# Design review: an antibody Fv against a mycobacterial DNA polymerase

The target is a DNA-directed DNA polymerase from Mycolicibacterium, possibly one domain of it.

Target sequence: MLAKGGGDSEVSSEPWIPRSRSHVVTFAQDLTERAEMDDAIRQLTRQTLDEVVEQGRIVTRVAVTVRTSTFYTRTKIRKLGSPSTDAGLITETALAVFDQFELDRPIRLLGVRLELSMDDVPSAEPVTTHQ

Starting antibody Fv, VH and VL, each numbered sequentially as shown: VH: EVQLQQSGPELVKPGASVKISCKASGYTFTDTDMNWMKQSPEKSLEWIGEIDPGSGDTTDNQKFKAKATLTVDKSSSTAYMQLKSLTSEDSAVYYCARGQGDYWGQGTSVTVSS VL: DIVLTQSPASLAVSLGQRATISCRASESFGEDDENQIQWYQQKPGQPPKVLIYASVFLESGVPARFSGSGSGTDFSLNIHPVEEDDIAMYFCQQADDGGITFGGGTKLEIK

The predicted pose of the binder on its target:
């Protein structure tokens, strides 16, 4: 029926469990320098991974999204050898995925998506954390 | 602000042709492709084709290859779609959309009546 | 050619609850490329409006109660909490070098 009152309806405790975390940036001026693009990828990856770790989740695939100055948007993805939260490995993977793009135009937007393992999802109702 | 302004409604007889215009503003017209969509009265959406406004090159859905012709006028930043040999099955709302559909025109209603 | 199968065709949800709309692609693009699903809202008499691009990214100006998820062949749009302004048709879309494909649409109503 209806209608939850207040606080519980604002909740993130619903059974829906995110399959990924992601962040995107749109540049005020389109990027033309590879070093700036790489720095943005590193920053987006760190930001996204910090959220993944904070939520007790584990990364399985790394996706990079590129939008060019001509508004062409593409996403490429790579599976990790095993699920991981290793920042070095995940960042290297994001950069390697980004290397697969044939960039011949300025870049308007970069995004990183980290896909998460569904096998190790923490309980949202942690009845007992061993206490 | 990006805007795609389409020409007005068309009421035409079977066998006629119509040419729908789509004038772009708020961005550089040649920076991205223009796509055309058909929405039937039952609300289903179909892709008609894409035109590169810089080169004039098109990629067409084979279903519409004999029906629709896409052109551009770079000097007026306007894309056109001509529909020919109209039948009642062509009655629909037609949209232009920038690129992969991040902005759409307001739509042009085409009604083919006998 | 990719076929997008959208479900349900019609959905009635109480205000404040969650609506979930599914979009399934007939093919996955393999190891290096990923399906890119765009989600649209279309209100009567209006053109479609982008909500989500590249499957998960929220378009500027779209409320955070909209979210996209999925990868490979299975994608979803979530709306939580559902508000009266969300009464509309919703479409998923995929685009690749061969063209643009749409799902069949989902009508969202408030019950």
């Amino acid at each position: 029926m209806l209608a939850k009152g207040g606080g519980d309806s604002e909740v993130s405790s619903e059974p829906w469990i995110p399959r990924s975390r992601s962040h995107v940036v749109t540049f005020a001026q389109d990027l033309t320098e590879r070093a700036e693009m790489d720095d943005a990828i590193r920053q987006l990856t760190r930001q996204t991974l910090d959220e993944v770790v904070e939520q007790g989740r584990i990364v399985t695939r790394v996706a990079v999204t590129v939008r060019t100055s001509t508004f062409y948007t593409r996403t490429k993805i790579r599976k990790l050898g095993s699920p991981s939260t290793d920042a070095g490995l995940i960042t290297e993977t994001a950069l390697a995925v980004f290397d697969q793009f044939e960039l011949d135009r300025p870049i308007r937007l970069l995004g990183v998506r980290l896909e998460l393992s569904m096998d190790d999802v923490p309980s949202a109702e942690p009845v007992t954390t061993h206490q | 602000e990006v805007q795609l302004q389409q020409s007005g409604p068309e009421l035409v007889k079977p066998g006629a042709s119509v040419k729908i215009s789509c004038k772009a503003s708020g961005y550089t017209f040649t920076d991205t492709d223009m796509n055309w969509m058909k929405q039937s009265p039952e609300k289903s959406l179909e892709w008609i084709g894409e035109i590169d406004p810089g080169s004039g090159d098109t990629t067409d859905n084979q279903k519409f290859k004999a029906k629709a012709t896409l052109t551009v006028d770079k000097s007026s930043s306007t894309a056109y779609m001509q529909l020919k040999s109209l039948t009642s099955e062509d009655s629909a709302v037609y949209y232009c959309a920038r690129g992969q559909g991040d902005y759409w025109g307001q739509g042009t209603s085409v009604t083919v009546s006998s | 050619d990719i076929v997008l199968t959208q479900s349900p065709a019609s959905l009635a949800v109480s205000l404040g609850q969650r609506a979930t709309i599914s979009c399934r692609a007939s093919e996955s693009f393999g190891e290096d490329d990923e399906n890119q699903i765009q989600w649209y809202q279309q209100k009567p008499g209006q053109p479609p409006k982008v909500l989500i691009y590249a499957s998960v990214f929220l378009e500027s100006g779209v409320p955070a109660r909209f979210s996209g998820s999925g990868s490979g062949t299975d994608f979803s749009l979530n709306i939580h909490p559902v508000e009266e302004d969300d009464i509309a048709m919703y479409f998923c879309q995929q685009a690749d070098d061969g063209g643009i494909t749409f799902g069949g649409g989902t009508k969202l109503e408030i019950k």

All structures and all binding outcomes below were computed by a model; none was measured in the laboratory.

## CDR-L2, CDR-L1 and the tip of CDR-H1

Trial 1 changed VL valine 56 to serine. The change was predicted to weaken binding by a large margin, and the working design stayed as it was. Val56 sits in CDR-L2, where it packed against the target's Arg113. The model gave no reliable placement for Ser56, so its new contacts cannot be read. Serine is smaller and more polar, so a likely reason is that it offered less surface for packing.

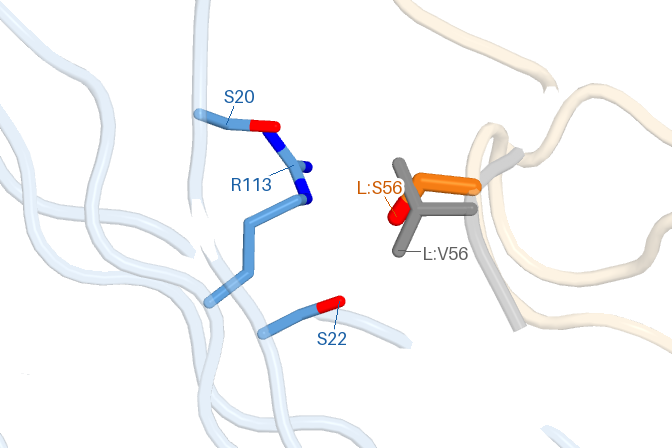
VL valine 56 to serine, with the old side chain in gray, the new one in orange and target residues Ser20, Ser22 and Arg113 in blue. Only one of the repeated predictions is pictured each time, with dashes for its possible hydrogen bonds; a bond that most other predictions lack is treated as absent in the text.

Trial 2 made two changes: VH threonine 32 to histidine and VL glutamate 34 to tryptophan. Predicted affinity fell heavily, and neither change was kept. In CDR-H1, Thr32 had hydrogen-bonded to the backbone of target Thr70. In CDR-L1, Glu34 had formed a salt bridge with target Arg113 and paired backbone to backbone with Thr75, while lying close to the like-charged Glu115. Neither replacement could be placed dependably. Tryptophan cannot replace glutamate's negative charge, which may have contributed, but this trial does not separate the two changes.

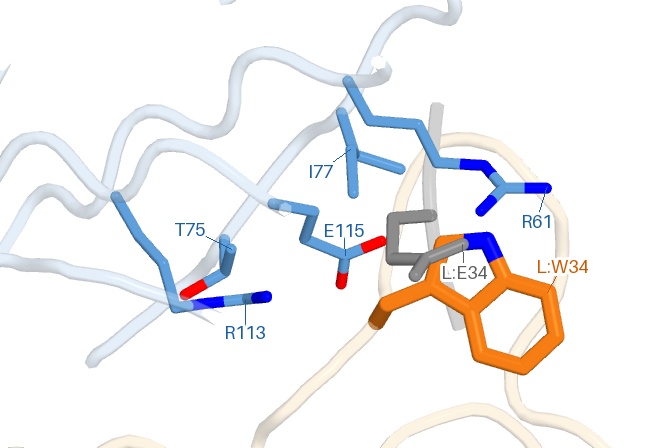
VL glutamate 34 to tryptophan, with target residues Arg61, Thr75, Ile77, Arg113 and Glu115.

Trial 3 changed VL aspartate 32 to glutamate. Predicted affinity was essentially unchanged, so the working design was retained. Residue 32 lies in CDR-L1 and paired with target Ile77 through backbone atoms on both sides. That pairing survived, which probably explains why a longer side chain of the same charge mattered so little. The modelled pose did shift, and two hydrogen bonds elsewhere disappeared: VH Gln100 to the backbone of target Thr73, and VL Ser71 to target Arg61.

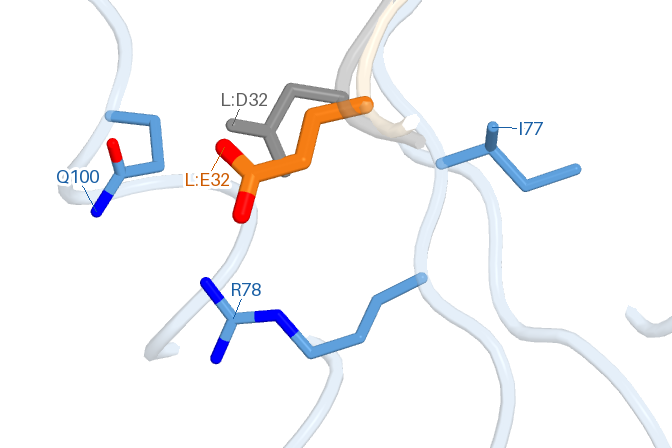
VL aspartate 32 to glutamate, with target residues Ile77, Arg78 and Gln100.

Trial 4 combined VL aspartate 32 to serine with VL phenylalanine 57 to leucine. The pair made a poorer predicted binder, and the working design did not move. Ser32 kept the backbone pairing with target Ile77. Phe57, in CDR-L2, had packed across target Ser22, His23, Val24, Thr65 and Gly111; Leu57 reached only Val24 and Thr65. The smaller, non-aromatic side chain may have covered too little of this surface. However, the pose also shifted, contacts from VL Glu34, Gln36 and Ser71 were lost, and the two changes were not separated here.

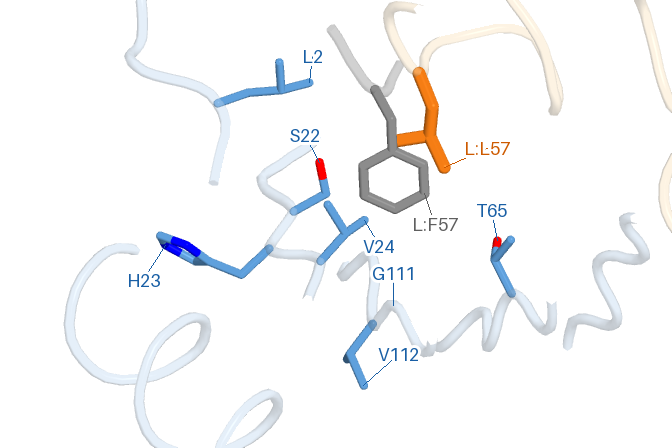
VL phenylalanine 57 to leucine, with target residues including Ser22, His23, Val24, Thr65 and Gly111.

Trial 5 changed two neighbours in CDR-H1: VH aspartate 31 to histidine and VH threonine 32 to glutamine. Together they were predicted to impair binding, and both were dropped. Asp31 had made only slight contact with target Ser69 and Thr70, whereas Thr32 held its hydrogen bond to the backbone of Thr70. The model was unsure where either new side chain belonged. The contacts therefore do not explain the loss, nor show which change mattered more.

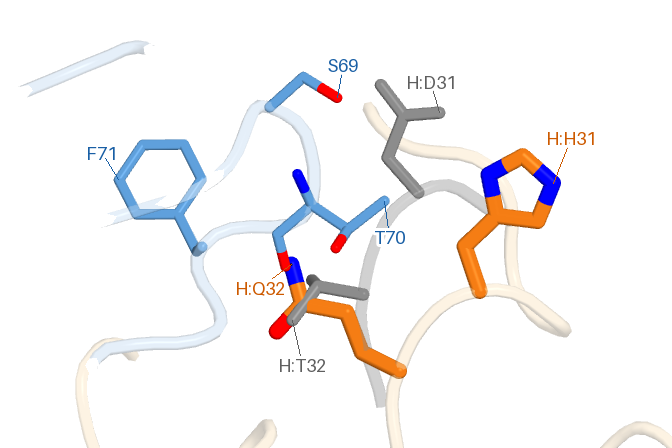
VH aspartate 31 to histidine and VH threonine 32 to glutamine, with target residues Ser69, Thr70 and Phe71.

## CDR-L1 along target residues 73 to 75

Trial 6 changed VL glutamine 36 to asparagine. This was a better predicted binder, and asparagine 36 was carried forward. Gln36 had hydrogen-bonded to the backbone of target Thr73 and to Thr75, while packing on Thr73, Arg74 and Thr75. Asn36 kept only the hydrogen bond to the backbone of Thr73. Fewer contacts do not by themselves explain a gain; perhaps the shorter side chain suited the shifted pose better.

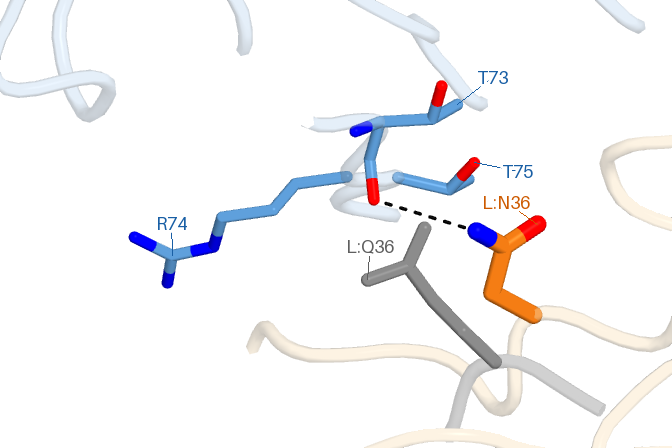
VL glutamine 36 to asparagine, with target residues Thr73, Arg74 and Thr75.

Trial 7 paired VL tyrosine 53 to leucine with VL phenylalanine 57 to leucine. Binding was predicted to weaken greatly, so the working design kept both aromatic residues. Tyr53, a framework residue beside CDR-L2, had packed on target Arg67 and Leu109, next to the patch covered by Phe57. Neither leucine received a trustworthy placement. Loss of two large aromatic surfaces at once is a plausible cause, though the share owed to Tyr53 remains unknown.

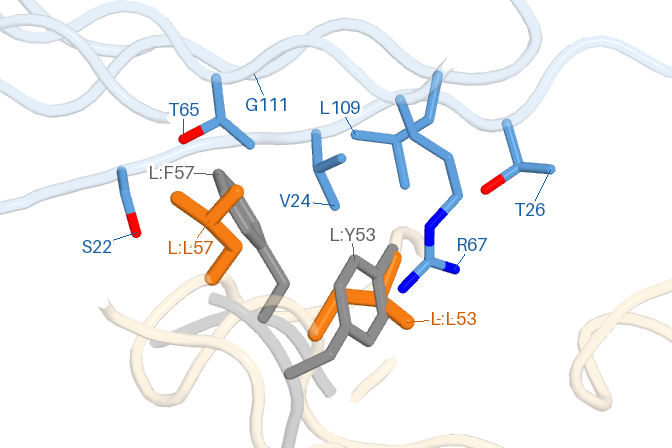
VL tyrosine 53 to leucine and VL phenylalanine 57 to leucine, with target residues including Ser22, Val24, Thr65, Arg67 and Leu109.

Trial 8 changed VL aspartate 32 to glutamate and VL asparagine 36 to glutamate. Predicted affinity was lower, and the working design kept Asp32 and Asn36. On paper the new contacts looked richer. Glu32 retained its backbone pairing with target Ile77 and added a salt bridge with Arg78. Glu36 gave up the hydrogen bond to the backbone of Thr73 but bonded to the backbones of Arg74 and Thr75 and formed a salt bridge with Arg74. These contacts do not account for the drop, and the modelled pose had moved as well.

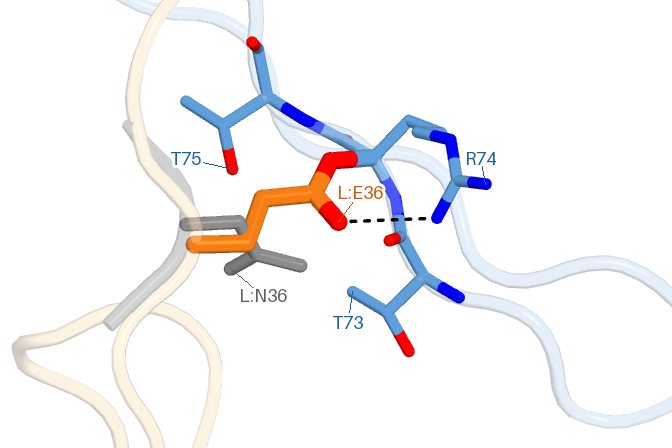
VL asparagine 36 to glutamate, with target residues Thr73, Arg74 and Thr75.

## The heavy chain over target residues 70 to 74

Trial 9 changed VH glycine 54 to glutamate and VH glutamine 100 to glutamate. The combination was predicted to improve binding, and both changes entered the working design. Position 54, in CDR-H2, had no steady target contact before or after. Position 100, in CDR-H3, had hydrogen-bonded to the backbone of target Thr73 as glutamine; as glutamate it formed a salt bridge with Arg74. That pairing of opposite charges may have helped, but the pose shifted and the two changes were never tested apart.

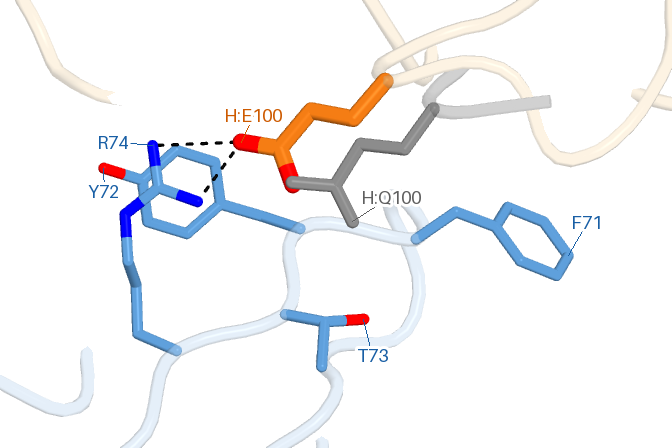
VH glutamine 100 to glutamate, with target residues Phe71, Tyr72, Thr73 and Arg74.

Trial 10 changed VH aspartate 33 to proline. The predicted effect was close to nil, and aspartate stayed. Asp33, in CDR-H1, had no steady target contact, while Pro33 packed on target Tyr72. Elsewhere, VL Asp97 gained a salt bridge with target Arg74, but VH Thr32 lost its hydrogen bond to the backbone of Thr70. These gains and losses may have roughly cancelled.

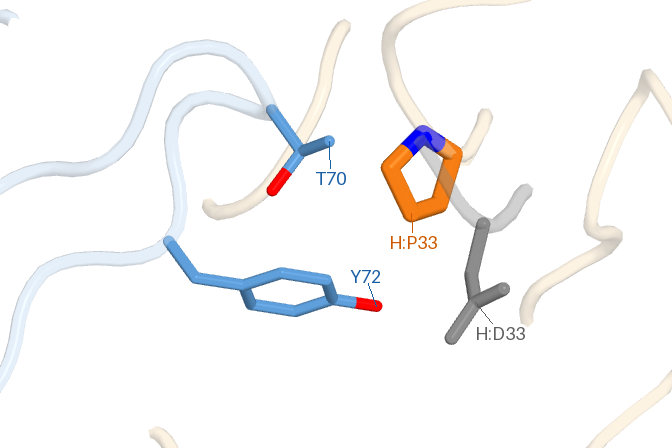
VH aspartate 33 to proline, with target residues Thr70 and Tyr72.

Trial 11 tested VH threonine 32 to glutamine alone. It was predicted to weaken binding, and threonine remained. Thr32 had both packed on target Thr70 and hydrogen-bonded to its backbone. Gln32 packed on Thr70 and Phe71 without that hydrogen bond. VH Arg98 also lost its packing on Phe71, as did VL Asn78 on Trp16. The longer side chain probably fitted less well here.

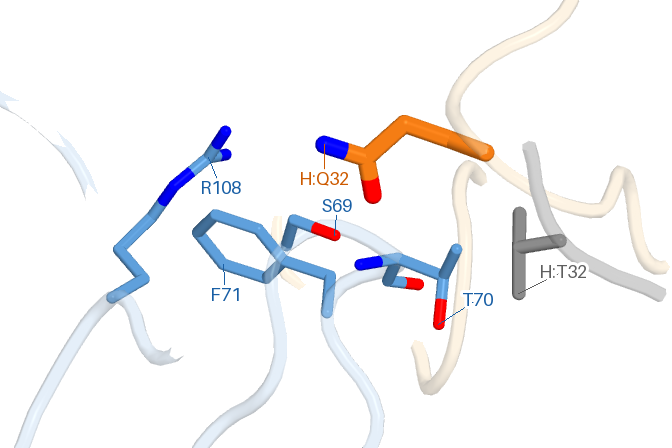
VH threonine 32 to glutamine, with target residues Ser69, Thr70, Phe71 and Arg108.

## Charge and size across CDR-L1, CDR-L3 and CDR-L2

Trial 12 changed VL glutamate 34 to glycine. Predicted affinity declined, and Glu34 was retained. Glycine kept the backbone pairing with target Thr75, and its own backbone gained a hydrogen bond to Arg113. What disappeared was the side chain, with its salt bridge to Arg113 and its packing on Thr75 and Ile77. Losing that negative charge probably cost more than was gained by relieving the repulsion near target Glu115.

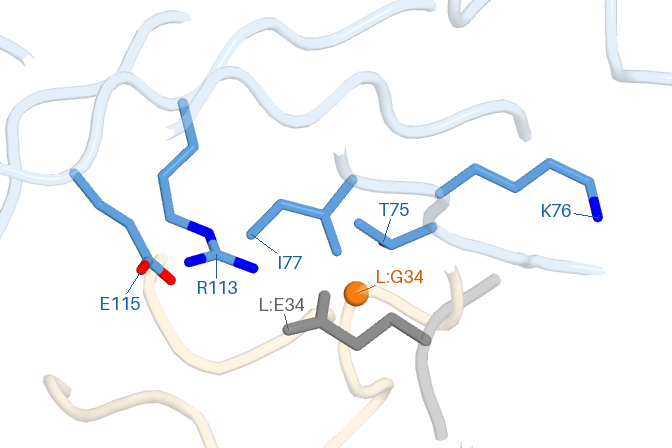
VL glutamate 34 to glycine, with target residues Thr75, Lys76, Ile77, Arg113 and Glu115.

Trial 13 changed VL alanine 95 to serine. Binding was predicted to strengthen, and Ser95 joined the working design. This CDR-L3 residue made only marginal contact with target Arg74 both before and after. The visible difference was nearby, where VL Asp97 now formed a salt bridge with Arg74. That opposite-charge contact may underlie the gain, although the model does not show how serine brought it about.

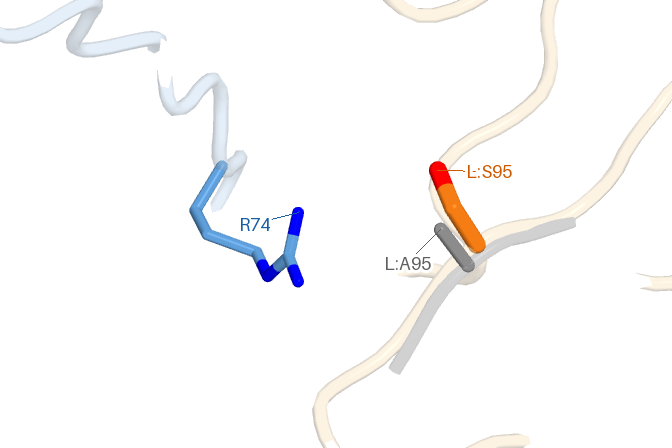
VL alanine 95 to serine, with target residue Arg74.

Trial 14 changed VH aspartate 31 to serine. It came out as a poorer predicted binder, leaving the working design with aspartate. Both residues, at the same place in CDR-H1, only grazed target Thr70. The contacts offer no explanation; the change removed a negative charge, but no target partner for that charge was seen.

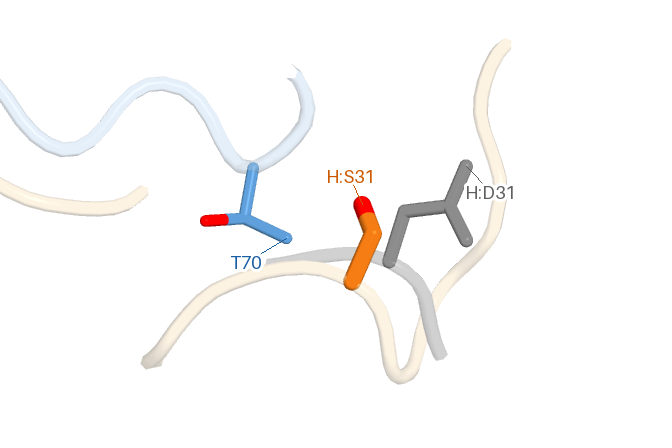
VH aspartate 31 to serine, with target residue Thr70.

Trial 15 examined VL phenylalanine 57 to leucine by itself. Predicted affinity dropped, and phenylalanine stayed. Phe57 had packed on target Ser22, Val24, Thr65 and Gly111, but Leu57 touched only Val24. The salt bridge between VL Asp97 and target Arg74 was lost too. With no second change involved, the result supports the inference that this patch favors a larger aromatic side chain.

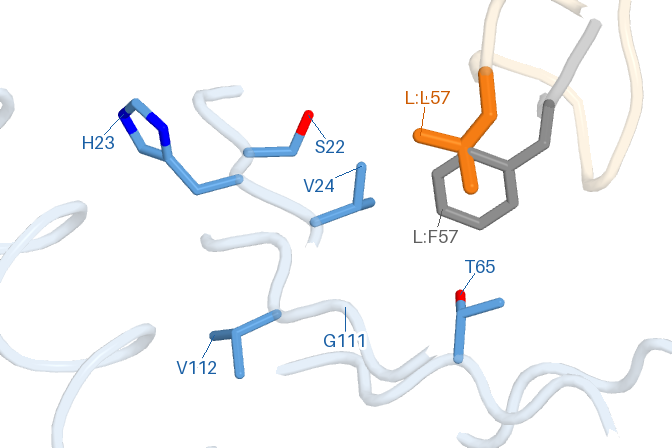
VL phenylalanine 57 to leucine, with target residues including Ser22, His23, Val24, Thr65 and Gly111.

Trial 16 introduced two tyrosines: VL glutamate 31 to tyrosine and VL serine 95 to tyrosine. The predicted loss of affinity was large, and neither was adopted. Glu31, in CDR-L1, had lightly touched target Ile77, and Ser95 had done the same at Arg74. Neither tyrosine had a dependable modelled position. Added bulk may have disturbed the close fit, but the trial cannot assign the loss to one site.

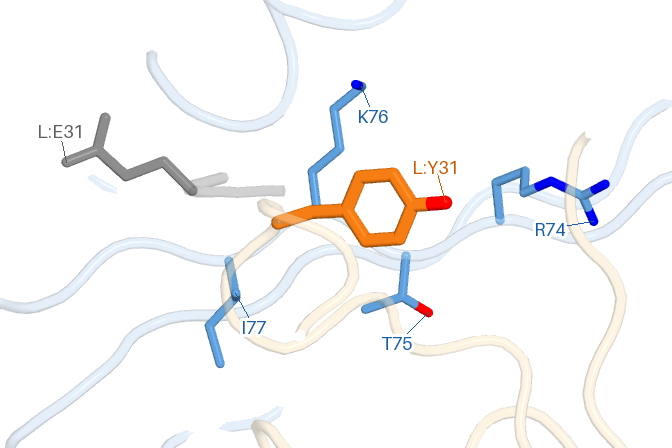
VL glutamate 31 to tyrosine, the variant laid onto the earlier design's pose, with target residues Arg74, Thr75, Lys76 and Ile77.

Trial 17 changed VL glutamate 34 to arginine. It was predicted to impair binding severely, and the working design kept glutamate. The salt bridge with target Arg113 and the backbone pairing with Thr75 both vanished. Arg34 instead packed on Ile77 and lay near the like-charged Arg61. Reversing the charge beside these arginines is the likeliest reason. A new contact between VH Asp102 and target Phe71 did not make up for it.

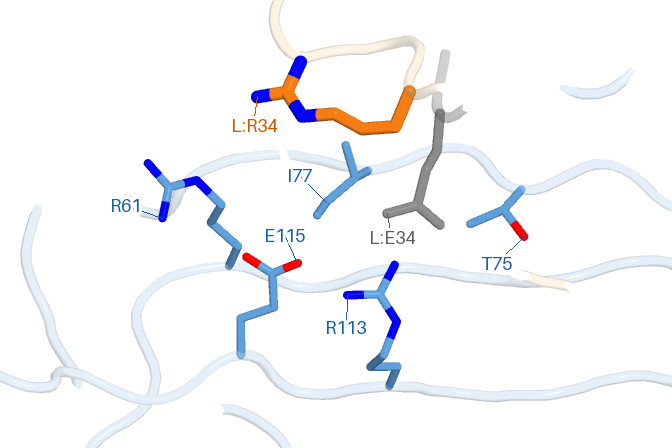
VL glutamate 34 to arginine, with target residues Arg61, Thr75, Ile77, Arg113 and Glu115.

## The resulting design and what the target wants

The best design overall was the one reached in trial 13. It carried VH glutamate 54, VH glutamate 100, VL asparagine 36 and VL serine 95, and its predicted affinity was far higher than that of the start. The model's confidence in its interface was moderate.

Final design, VH and VL: VH: EVQLQQSGPELVKPGASVKISCKASGYTFTDTDMNWMKQSPEKSLEWIGEIDPESGDTTDNQKFKAKATLTVDKSSSTAYMQLKSLTSEDSAVYYCARGEGDYWGQGTSVTVSS VL: DIVLTQSPASLAVSLGQRATISCRASESFGEDDENNIQWYQQKPGQPPKVLIYASVFLESGVPARFSGSGSGTDFSLNIHPVEEDDIAMYFCQQSDDGGITFGGGTKLEIK

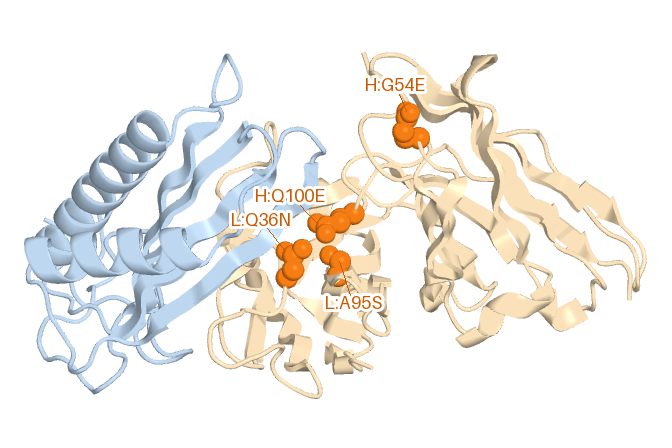
The whole final complex, with the target in pale blue, the binder in pale orange and the side chains that differ from the start as orange spheres.

The predictions favor a negative charge at VL 34, facing target Arg113. Glycine lowered predicted affinity there and arginine lowered it much more; tryptophan also fared badly, though alongside another change. Near target Arg74, they favor acidic VH Glu100 and VL Asp97, with the caution that Glu100 arrived together with VH Glu54. More acid was not always better: VL Glu36 also reached Arg74, yet its trial lost predicted affinity.

In CDR-L2, the predictions favor phenylalanine at VL 57, over target Val24, Thr65 and Gly111, and valine rather than serine at VL 56. Tyrosine at VL 53 looks worth keeping, but its replacement was tried only together with a change at 57.

Small polar residues suited several positions: threonine at VH 32, asparagine at VL 36 and serine at VL 95. Longer or bulkier replacements at these sites are best avoided, although only glutamine at VH 32 and the original glutamine at VL 36 were compared singly. Aspartate is favored over serine at VH 31 for reasons the contacts do not reveal. VL 32 tolerated glutamate when changed alone, and VH 33 accepted proline with little predicted effect, so both may leave some freedom.